# A nanobody against an anti-sigma factor antagonist

The target is an anti-sigma factor antagonist from Actinomycetes: MKQLQQRTTYVQSIPVVSLSGEIDMMSSAPVTSNLAALLDRKPPALVVDLREVRFFGSGGIRTLVETQNTADELGVRFGVVSDSRIVLRPLQMTAVDQLLLIFGSVDNAVTALANTR

The starting nanobody, numbered sequentially along its chain: EVQLVESGGGVVQPGGSLRLSCAASGFTSGSYFDYWYRQAAGIERELIAYILGGGYKRYVDSVKGRFTISRDNSENTMYLQMNSLRAEDTGLYYCARGPFTDEDLQSDDDDNRHWGQGTLVTVSS

Predicted complex (target, then binder):
């Protein structure tokens, strides 16, 4: 059984939530709750790193959309890190990729999001 | 046989408003992403807004604060309220609908969205 794991680190005071495993309808709710809790603290920005995700379905899409909406409401910049077709293709198929900030690396995401504040 | 039919396009002066409708029929029950796209002459069709079945909405920067997407799930109709219209908003407006299931997301089709025929919006004095 492959369980989703979350690990939060901080880079230039920006929380970076790294996910590994499978993001589906069963596993996505805890991720959504954790991201919402981090956003409520109004950090400089929020980054979700999906490079270690091995499955990304409708639950993952919902999590990213909901998190982006919450970030907008709170005035917090939100970035997504992935270079894998496993994540990028579902985002492209739903056009969600066109309304997210997507980066190939955590360093690029942090640099971009820190510089715009 | 699924179908999307846009209506509500027309000619309006700058600063005016229009409300576009997209009636969906033939779709099975499910959670859908509904989209509005627009296409100006000589330009590729661009996404302007979407709404997820739970009511989460996103807009491109050029229409934020001016356009509002909404959906009446009981009537299976999506709307785009366009306020403070500008000349650059002129174009053919398309609604689109995509399925939002794991099966559809794992499909090898390049584009499994359904498209309407478009309704023309002209912003001109």
């Amino acid at each position: 059984m492959k369980q989703l794991q979350q690990r939060t680190t901080y880079v230039q005071s920006i929380p970076v939530v790294s996910l590994s495993g499978e993001i589906d309808m069963m596993s996505s709710a805890p991720v959504t709750s954790n991201l919402a809790a981090l956003l409520d603290r109004k950090p400089p920005a929020l980054v979700v790193d999906l490079r270690e995700v091995r499955f990304f379905g409708s639950g993952g899409i919902r999590t990213l959309v909901e998190t982006q909406n919450t970030a907008d409401e709170l005035g917090v910049r939100f970035g997504v890190v992935s270079d894998s077709r496993i994540v990028l293709r579902p985002l492209q198929m739903t056009a969600v990729d066109q309304l997210l900030l997507i980066f190939g690396s955590v360093d690029n995401a942090v640099t971009a999001l820190a510089n715009t504040r | 046989e699924v179908q999307l039919v846009e209506s509500g396009g027309g000619v309006v002066q700058p600063g005016g408003s229009l409300r576009l409708s997209c009636a969906a029929s033939g779709f099975t029950s499910g959670s859908y992403f509904d989209y509005w796209y627009r296409q100006a002459a000589g330009i590729e069709r661009e996404l302007i807004a979407y709404i997820l079945g739970g009511g989460y909405k996103r807009y491109v920067d050029s229409v934020k604060g001016r356009f509002t997407i909404s959906r009446d799930n009981s009537e299976n109709t999506m709307y785009l309220q366009m306020n403070s219209l500008r000349a650059e908003d002129t174009g053919l407006y398309y609604c689109a609908r995509g399925p939002f299931t794991d099966e559809d997301l794992q499909s090898d089709d390049d584009d499994n969205r359904h498209w309407g025929q478009g309704t023309l919006v002209t912003v001109s004095s």

Every structure and effect reported here is a computer prediction rather than a measurement.

## CDR3 and the target's Arg89

Problem: Is the binder mutation Ser107→Arg, in CDR3, likely to hurt the interaction?

Solution: No, it is predicted to help greatly, and this mutant becomes the incumbent, the design on which the next mutation is made. Serine and arginine both hydrogen-bond to target Arg89 through their backbone, so the contacts do not explain the gain.

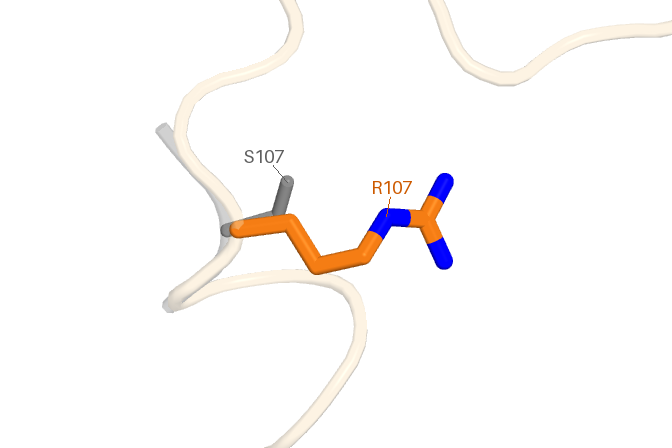
Ser107→Arg, with the old side chain gray and the new one orange; target residues, blue in other close-ups, are too distant to be drawn. These views use one predicted model apiece and draw its polar contacts as dashes; only those that persist from model to model count as bonds in the text.

Problem: How does Leu105→Ser, also in CDR3, look for binding?

Solution: Poor; predicted binding deteriorates sharply, and leucine stays. Leu105 rests against target Gly57, Ser58 and Ile61, with a backbone hydrogen bond to Arg89. The serine mutant cannot be placed reliably on the target, perhaps because a small polar side chain leaves this patch uncovered.

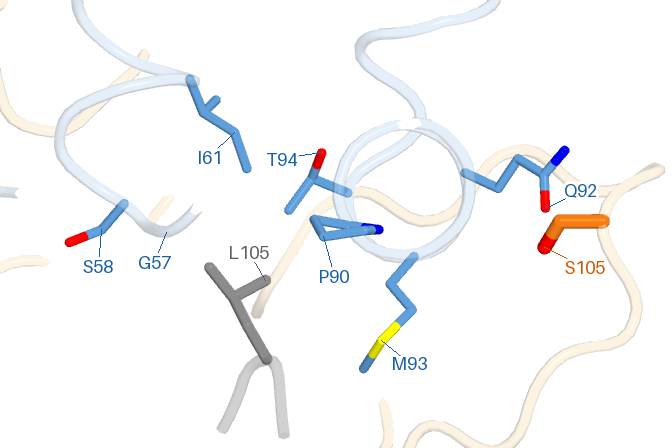
Leu105→Ser, laid onto the incumbent's pose, near target Gly57, Ser58, Ile61 and Pro90.

## CDR2 and the helix from Arg62 to Asp72

Problem: Does Arg58→Glu, in the binder's CDR2, strengthen its hold on the target?

Solution: No, modelled binding gets much weaker, so the incumbent stands. Arg58 forms a salt bridge with target Asp72, lies against Gln68 and Leu99, and hydrogen-bonds to the Leu99 backbone. Glutamate still touches Leu99 but puts a negative charge beside Asp72, probably turning attraction into repulsion.

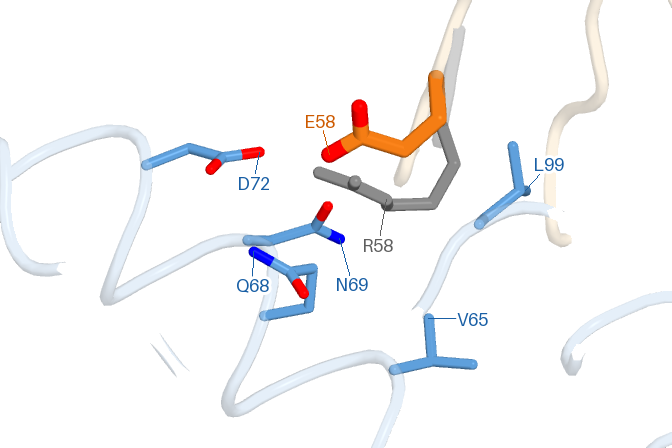
Arg58→Glu with target Val65, Gln68, Asn69, Asp72 and Leu99.

Problem: Do Gly53→Asp in CDR2 and Arg107→Ser in CDR3 together leave the binder better or worse than the incumbent?

Solution: Better, by prediction, and both mutations carry forward. Gly53 makes a backbone hydrogen bond to target Arg62, whereas Asp53 forms a salt bridge with it. Binder position 107 keeps its backbone bond to target Arg89, and binder Asp108 gains one. The new charge pair is a plausible cause, since serine earlier fares worse than arginine at 107, but no mutant tests Asp53 alone.

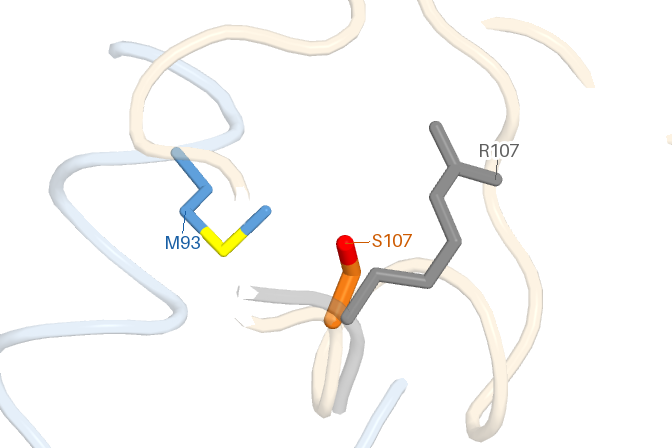
Arg107→Ser, one of the paired mutations, with target Met93.

Problem: If the incumbent acquires Tyr50→Thr in CDR2, which direction does binding move?

Solution: Steeply downward, the prediction says, so tyrosine remains. Its ring spans target Val65, Val96 and Leu99, while threonine reaches only Leu99. Binder Tyr56 also loses contact with target Asn69. Threonine seems too short to cover this hydrophobic patch.

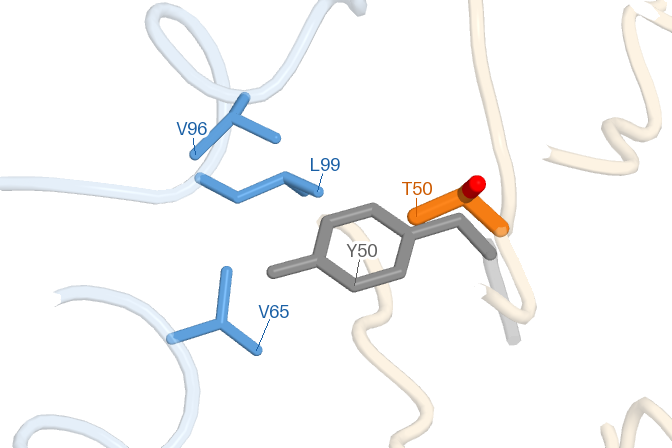
Tyr50→Thr with target Val65, Val96 and Leu99.

Problem: Relative to the incumbent, is the CDR2 mutant Tyr56→Leu a tighter or a looser binder?

Solution: Tighter, as modelled, and it takes over. Tyrosine lies along target Val65, Glu66 and Asn69 and hydrogen-bonds to Glu66. Leucine gives up that bond and settles against Arg62, Val65 and Glu66. Binder Asp53 gains a backbone bond to target Arg62, while binder Arg58 trades its bond to the target's Leu99 backbone for contact with Val65 and a hydrogen bond to Asn69. The smaller side chain may let its neighbours fit the helix better.

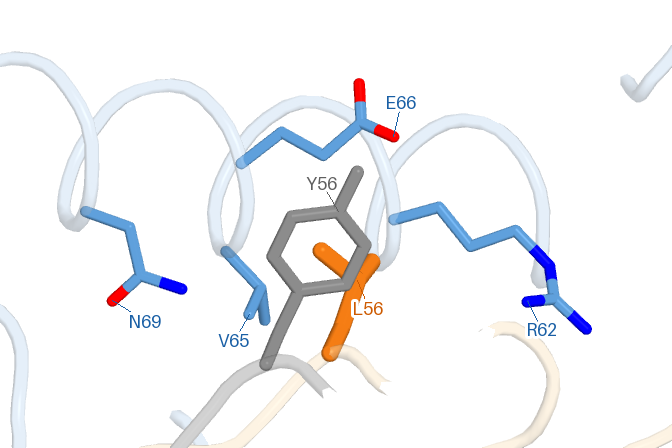
Tyr56→Leu with target Arg62, Val65, Glu66 and Asn69.

Problem: Is Arg58→His in the binder likely to harm the interaction?

Solution: Yes, the expected damage is large, and arginine is kept. Histidine preserves the hydrogen bond to target Asn69 and contact with Leu99, but loses Val65, Gln68 and the Asp72 salt bridge. Binder Tyr50 also slips off target Val96. Shorter and mostly uncharged, histidine apparently cannot supply arginine's reach or charge.

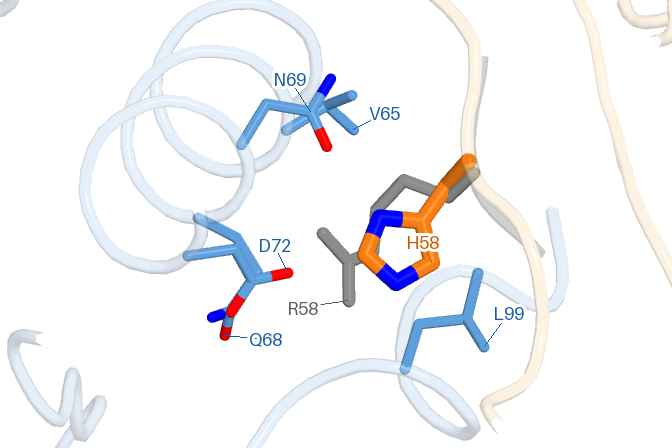
Arg58→His with target Val65, Gln68, Asn69, Asp72 and Leu99.

Problem: How does Arg58→Pro look at the same position?

Solution: Poor; computed binding falls far below the incumbent's, and proline is discarded. It replaces arginine's network with no lasting contact. Binder Leu56 also loses target Val65, binder Lys57 its backbone bond to target Asn69, and binder Lys64 its salt bridge with target Asp72. Losses this widespread suggest that proline disturbs the local backbone or the binder's seating.

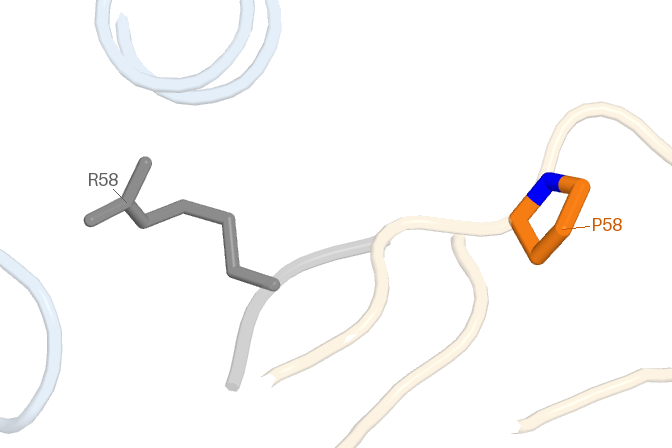
Arg58→Pro, with the old binder laid onto the new pose and no target residue near enough to draw.

## CDR3, CDR2 and the surface around Ile61 and Arg89

Problem: Does Asp108→Glu in CDR3 strengthen the binder's grip?

Solution: No, predicted binding stays roughly where it was, and the incumbent holds. Aspartate's backbone bond to target Arg89 gives way to a glancing contact. Binder Asp110 gains a salt bridge with target Arg85, while binder Gln106 loses its bond to the target's Phe56 backbone. These shifts may cancel.

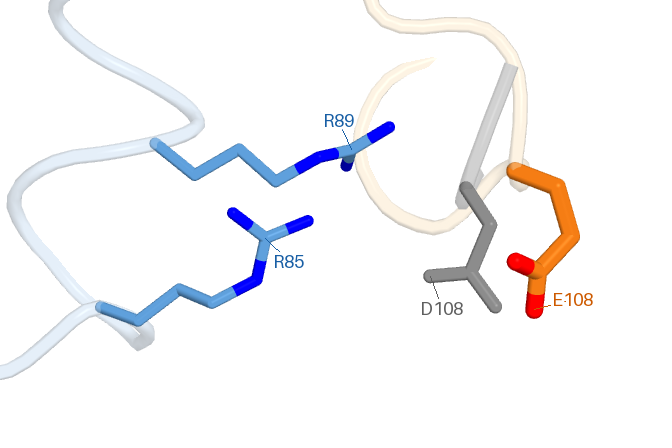
Asp108→Glu with target Arg85 and Arg89.

Problem: Does Leu105→Phe leave the nanobody binding better or worse?

Solution: Neither; the two look about equal in the prediction, and leucine stays. Phenylalanine keeps target Gly57, Ser58 and Ile61 and adds Pro90, Met93, Thr94 and a backbone bond to Arg89. However, binder Gln106 loses target Phe55 and Phe56, and binder Leu47 loses target Gln98. The larger ring seems to gain about what it costs elsewhere.

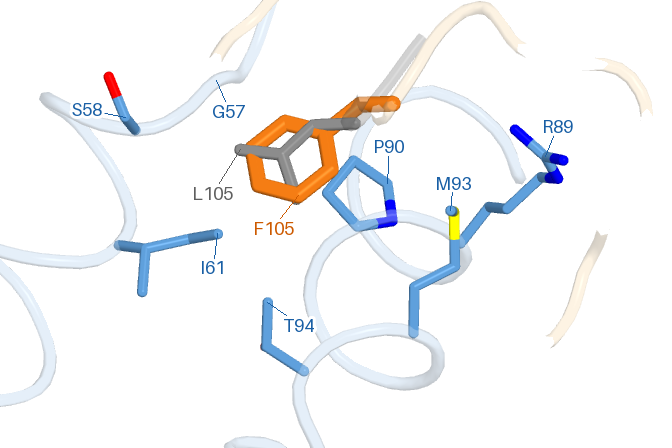
Leu105→Phe with target Gly57, Ser58, Ile61, Arg89, Pro90, Met93 and Thr94.

Problem: Suppose the incumbent acquires Leu52→Trp in CDR2. Which way does binding go?

Solution: A long way down, by prediction, so the mutation is dropped. Leucine touches target Arg62, and tryptophan extends to Ser58 and Ile61 too. Binder Arg58 regains its bond to the target's Leu99 backbone, but binder Phe100 loses target Ile61, Arg62 and Thr94. The bulky indole probably crowds Phe100 out.

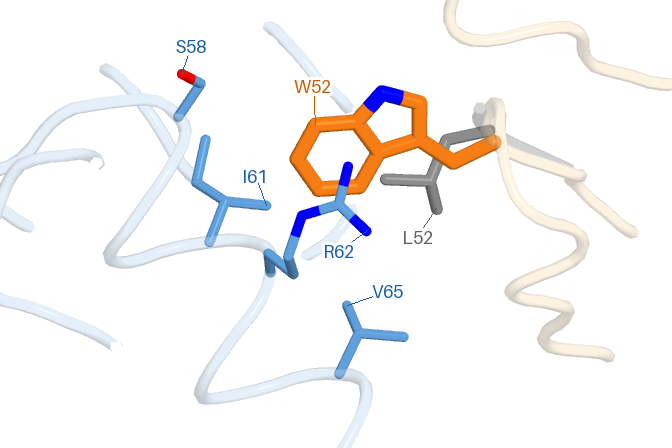
Leu52→Trp with target Ser58, Ile61, Arg62 and Val65.

Problem: Is the CDR3 mutant Gln106→Pro tighter or looser than the incumbent?

Solution: Much looser, as computed, and glutamine remains. Gln106 leans on target Phe55 and hydrogen-bonds to the Phe56 backbone. With proline, no dependable binding arrangement emerges. Proline lacks the side-chain amide and restricts the loop's shape, either of which could matter.

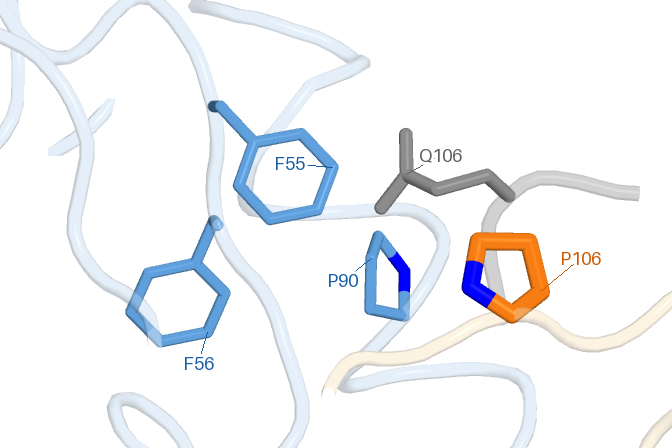
Gln106→Pro with target Phe55, Phe56 and Pro90.

Problem: Should we expect the binder's Leu105→His to hurt?

Solution: Yes, it is predicted to hurt, and it is not kept. Histidine holds target Ser58 and Ile61, hydrogen-bonds to Ser58 and reaches Pro90 and Thr94, but leaves Gly57. Binder Phe100 meanwhile loses target Thr94. Taken with serine and phenylalanine, this suggests that hydrophobic character matters more at 105 than added contacts.

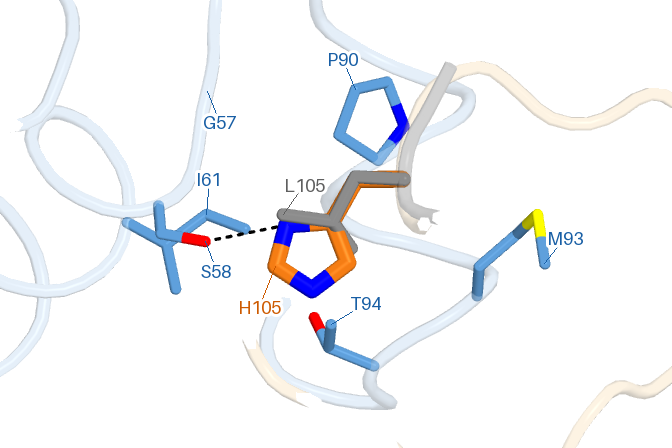
Leu105→His with target Gly57, Ser58, Ile61, Pro90, Met93 and Thr94.

## CDR1, CDR3 and the stretch from Arg89 to Val96

Problem: How does Phe33→Ile, in CDR1, look for binding?

Solution: Promising: predicted binding improves, making this the incumbent. Phenylalanine touches target Ile61, Thr94 and Val96, and isoleucine only Thr94. Yet binder Leu52 now reaches target Val65, and binder Arg58 recovers its hydrogen bond to the target's Leu99 backbone. Less bulk here may allow CDR2 to sit more snugly.

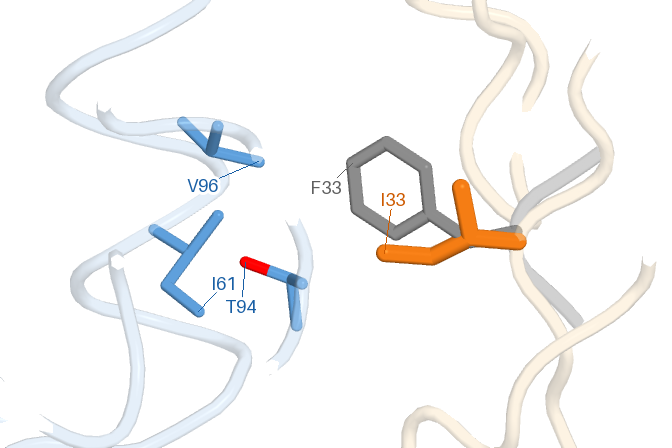
Phe33→Ile with target Ile61, Thr94 and Val96.

Problem: Does Ser107→Gly in CDR3 give the binder a firmer hold?

Solution: No, modelled binding hardly moves, and serine stays. The backbone bond to target Arg89 survives, as it needs no side chain, and binder Leu105 gains one too. The serine hydroxyl appears to contribute little.

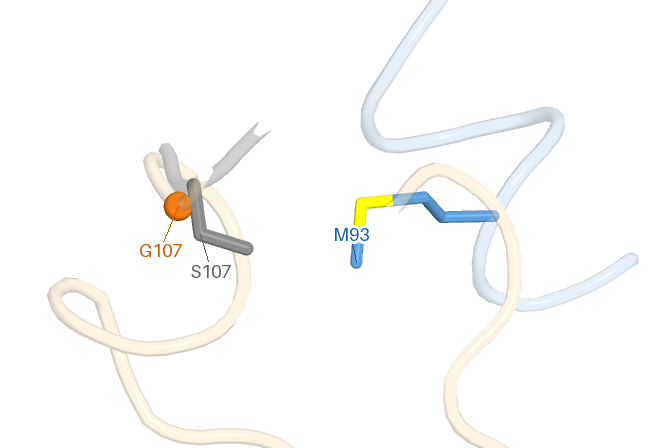
Ser107→Gly with target Met93.

Problem: Is the binder better or worse off with Arg113→Asn in CDR3?

Solution: Neither; expected binding is about equal, and the incumbent is unchanged. Arginine only grazes target Met93 and Ala95, and asparagine makes no persistent contact, so there is probably little to lose.

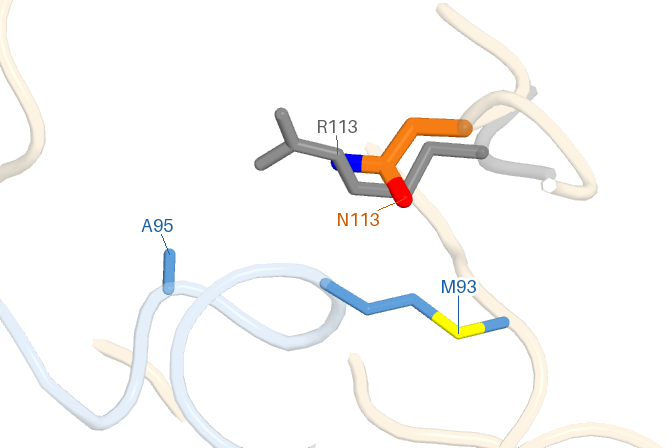
Arg113→Asn with target Met93 and Ala95.

Problem: If the incumbent takes on Asp109→Asn in CDR3, where does binding move?

Solution: Probably nowhere; the prediction stays flat, and aspartate is retained. Its backbone bond to target Arg89 is replaced by a light brush against Arg89 and Met93. Binder Leu105 gains a backbone bond to that same arginine, which may compensate.

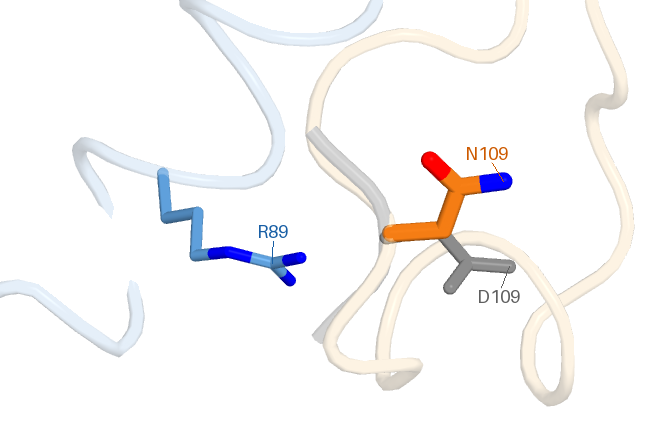
Asp109→Asn with target Arg89.

Problem: With Tyr35→Arg in CDR1 and Ser107→Ala in CDR3, is the mutant a tighter or a looser binder?

Solution: Looser, as predicted, and neither mutation is kept. Tyr35 rests on target Thr94 and hydrogen-bonds to its backbone; arginine does both and adds a bond to the Met93 backbone. Binder Ala107 keeps serine's backbone bond to target Arg89, but binder Asp108 loses its own. Neither mutation is tested alone, so the blame cannot be assigned.

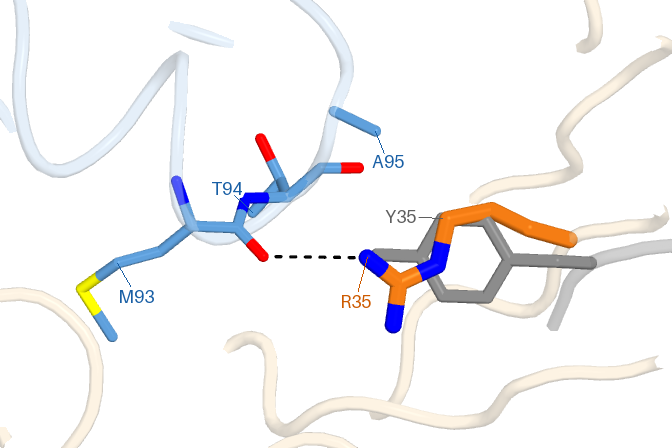
Tyr35→Arg, one of the paired mutations, with target Met93, Thr94 and Ala95.

## The whole interface

The best design carries Phe33→Ile, Gly53→Asp and Tyr56→Leu, with position 107 back at serine, and is predicted to bind far better than the start, in a confidently modelled interface.

Its sequence: EVQLVESGGGVVQPGGSLRLSCAASGFTSGSYIDYWYRQAAGIERELIAYILDGGLKRYVDSVKGRFTISRDNSENTMYLQMNSLRAEDTGLYYCARGPFTDEDLQSDDDDNRHWGQGTLVTVSS

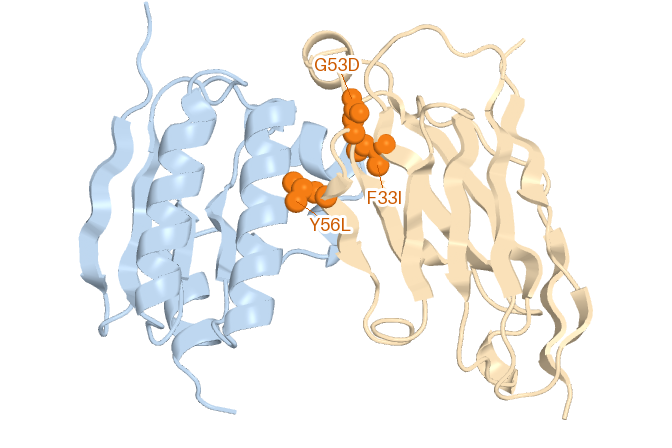
The final complex, with the target pale blue, the binder pale orange and the side chains that differ from the start as orange spheres.

What does this target want from a binder? In CDR2, the predictions favor a long, positive arginine at 58 facing target Asp72, and a broad aromatic at 50 over target Val65, Val96 and Leu99. They prefer leucine to tyrosine at 56. Aspartate at 53 suits target Arg62 chemically, though its benefit is not isolated and its final contact is a backbone hydrogen bond.

In CDR3, they favor hydrophobic leucine or phenylalanine at 105 against target Gly57, Ser58 and Ile61, glutamine at 106 beside target Phe55, and room for binder Phe100. Binder positions 107 to 109 meet target Arg89 through their backbone and tolerate modest substitutions, although arginine at 107 brings an unexplained gain in the starting design.

The predictions argue against glutamate or histidine at binder position 58, proline at 58 or 106, a short side chain at 50 and polar ones at 105. They also caution against excess bulk: isoleucine outranks phenylalanine at 33, and leucine outranks tryptophan at 52, even though each larger residue touches more of the target.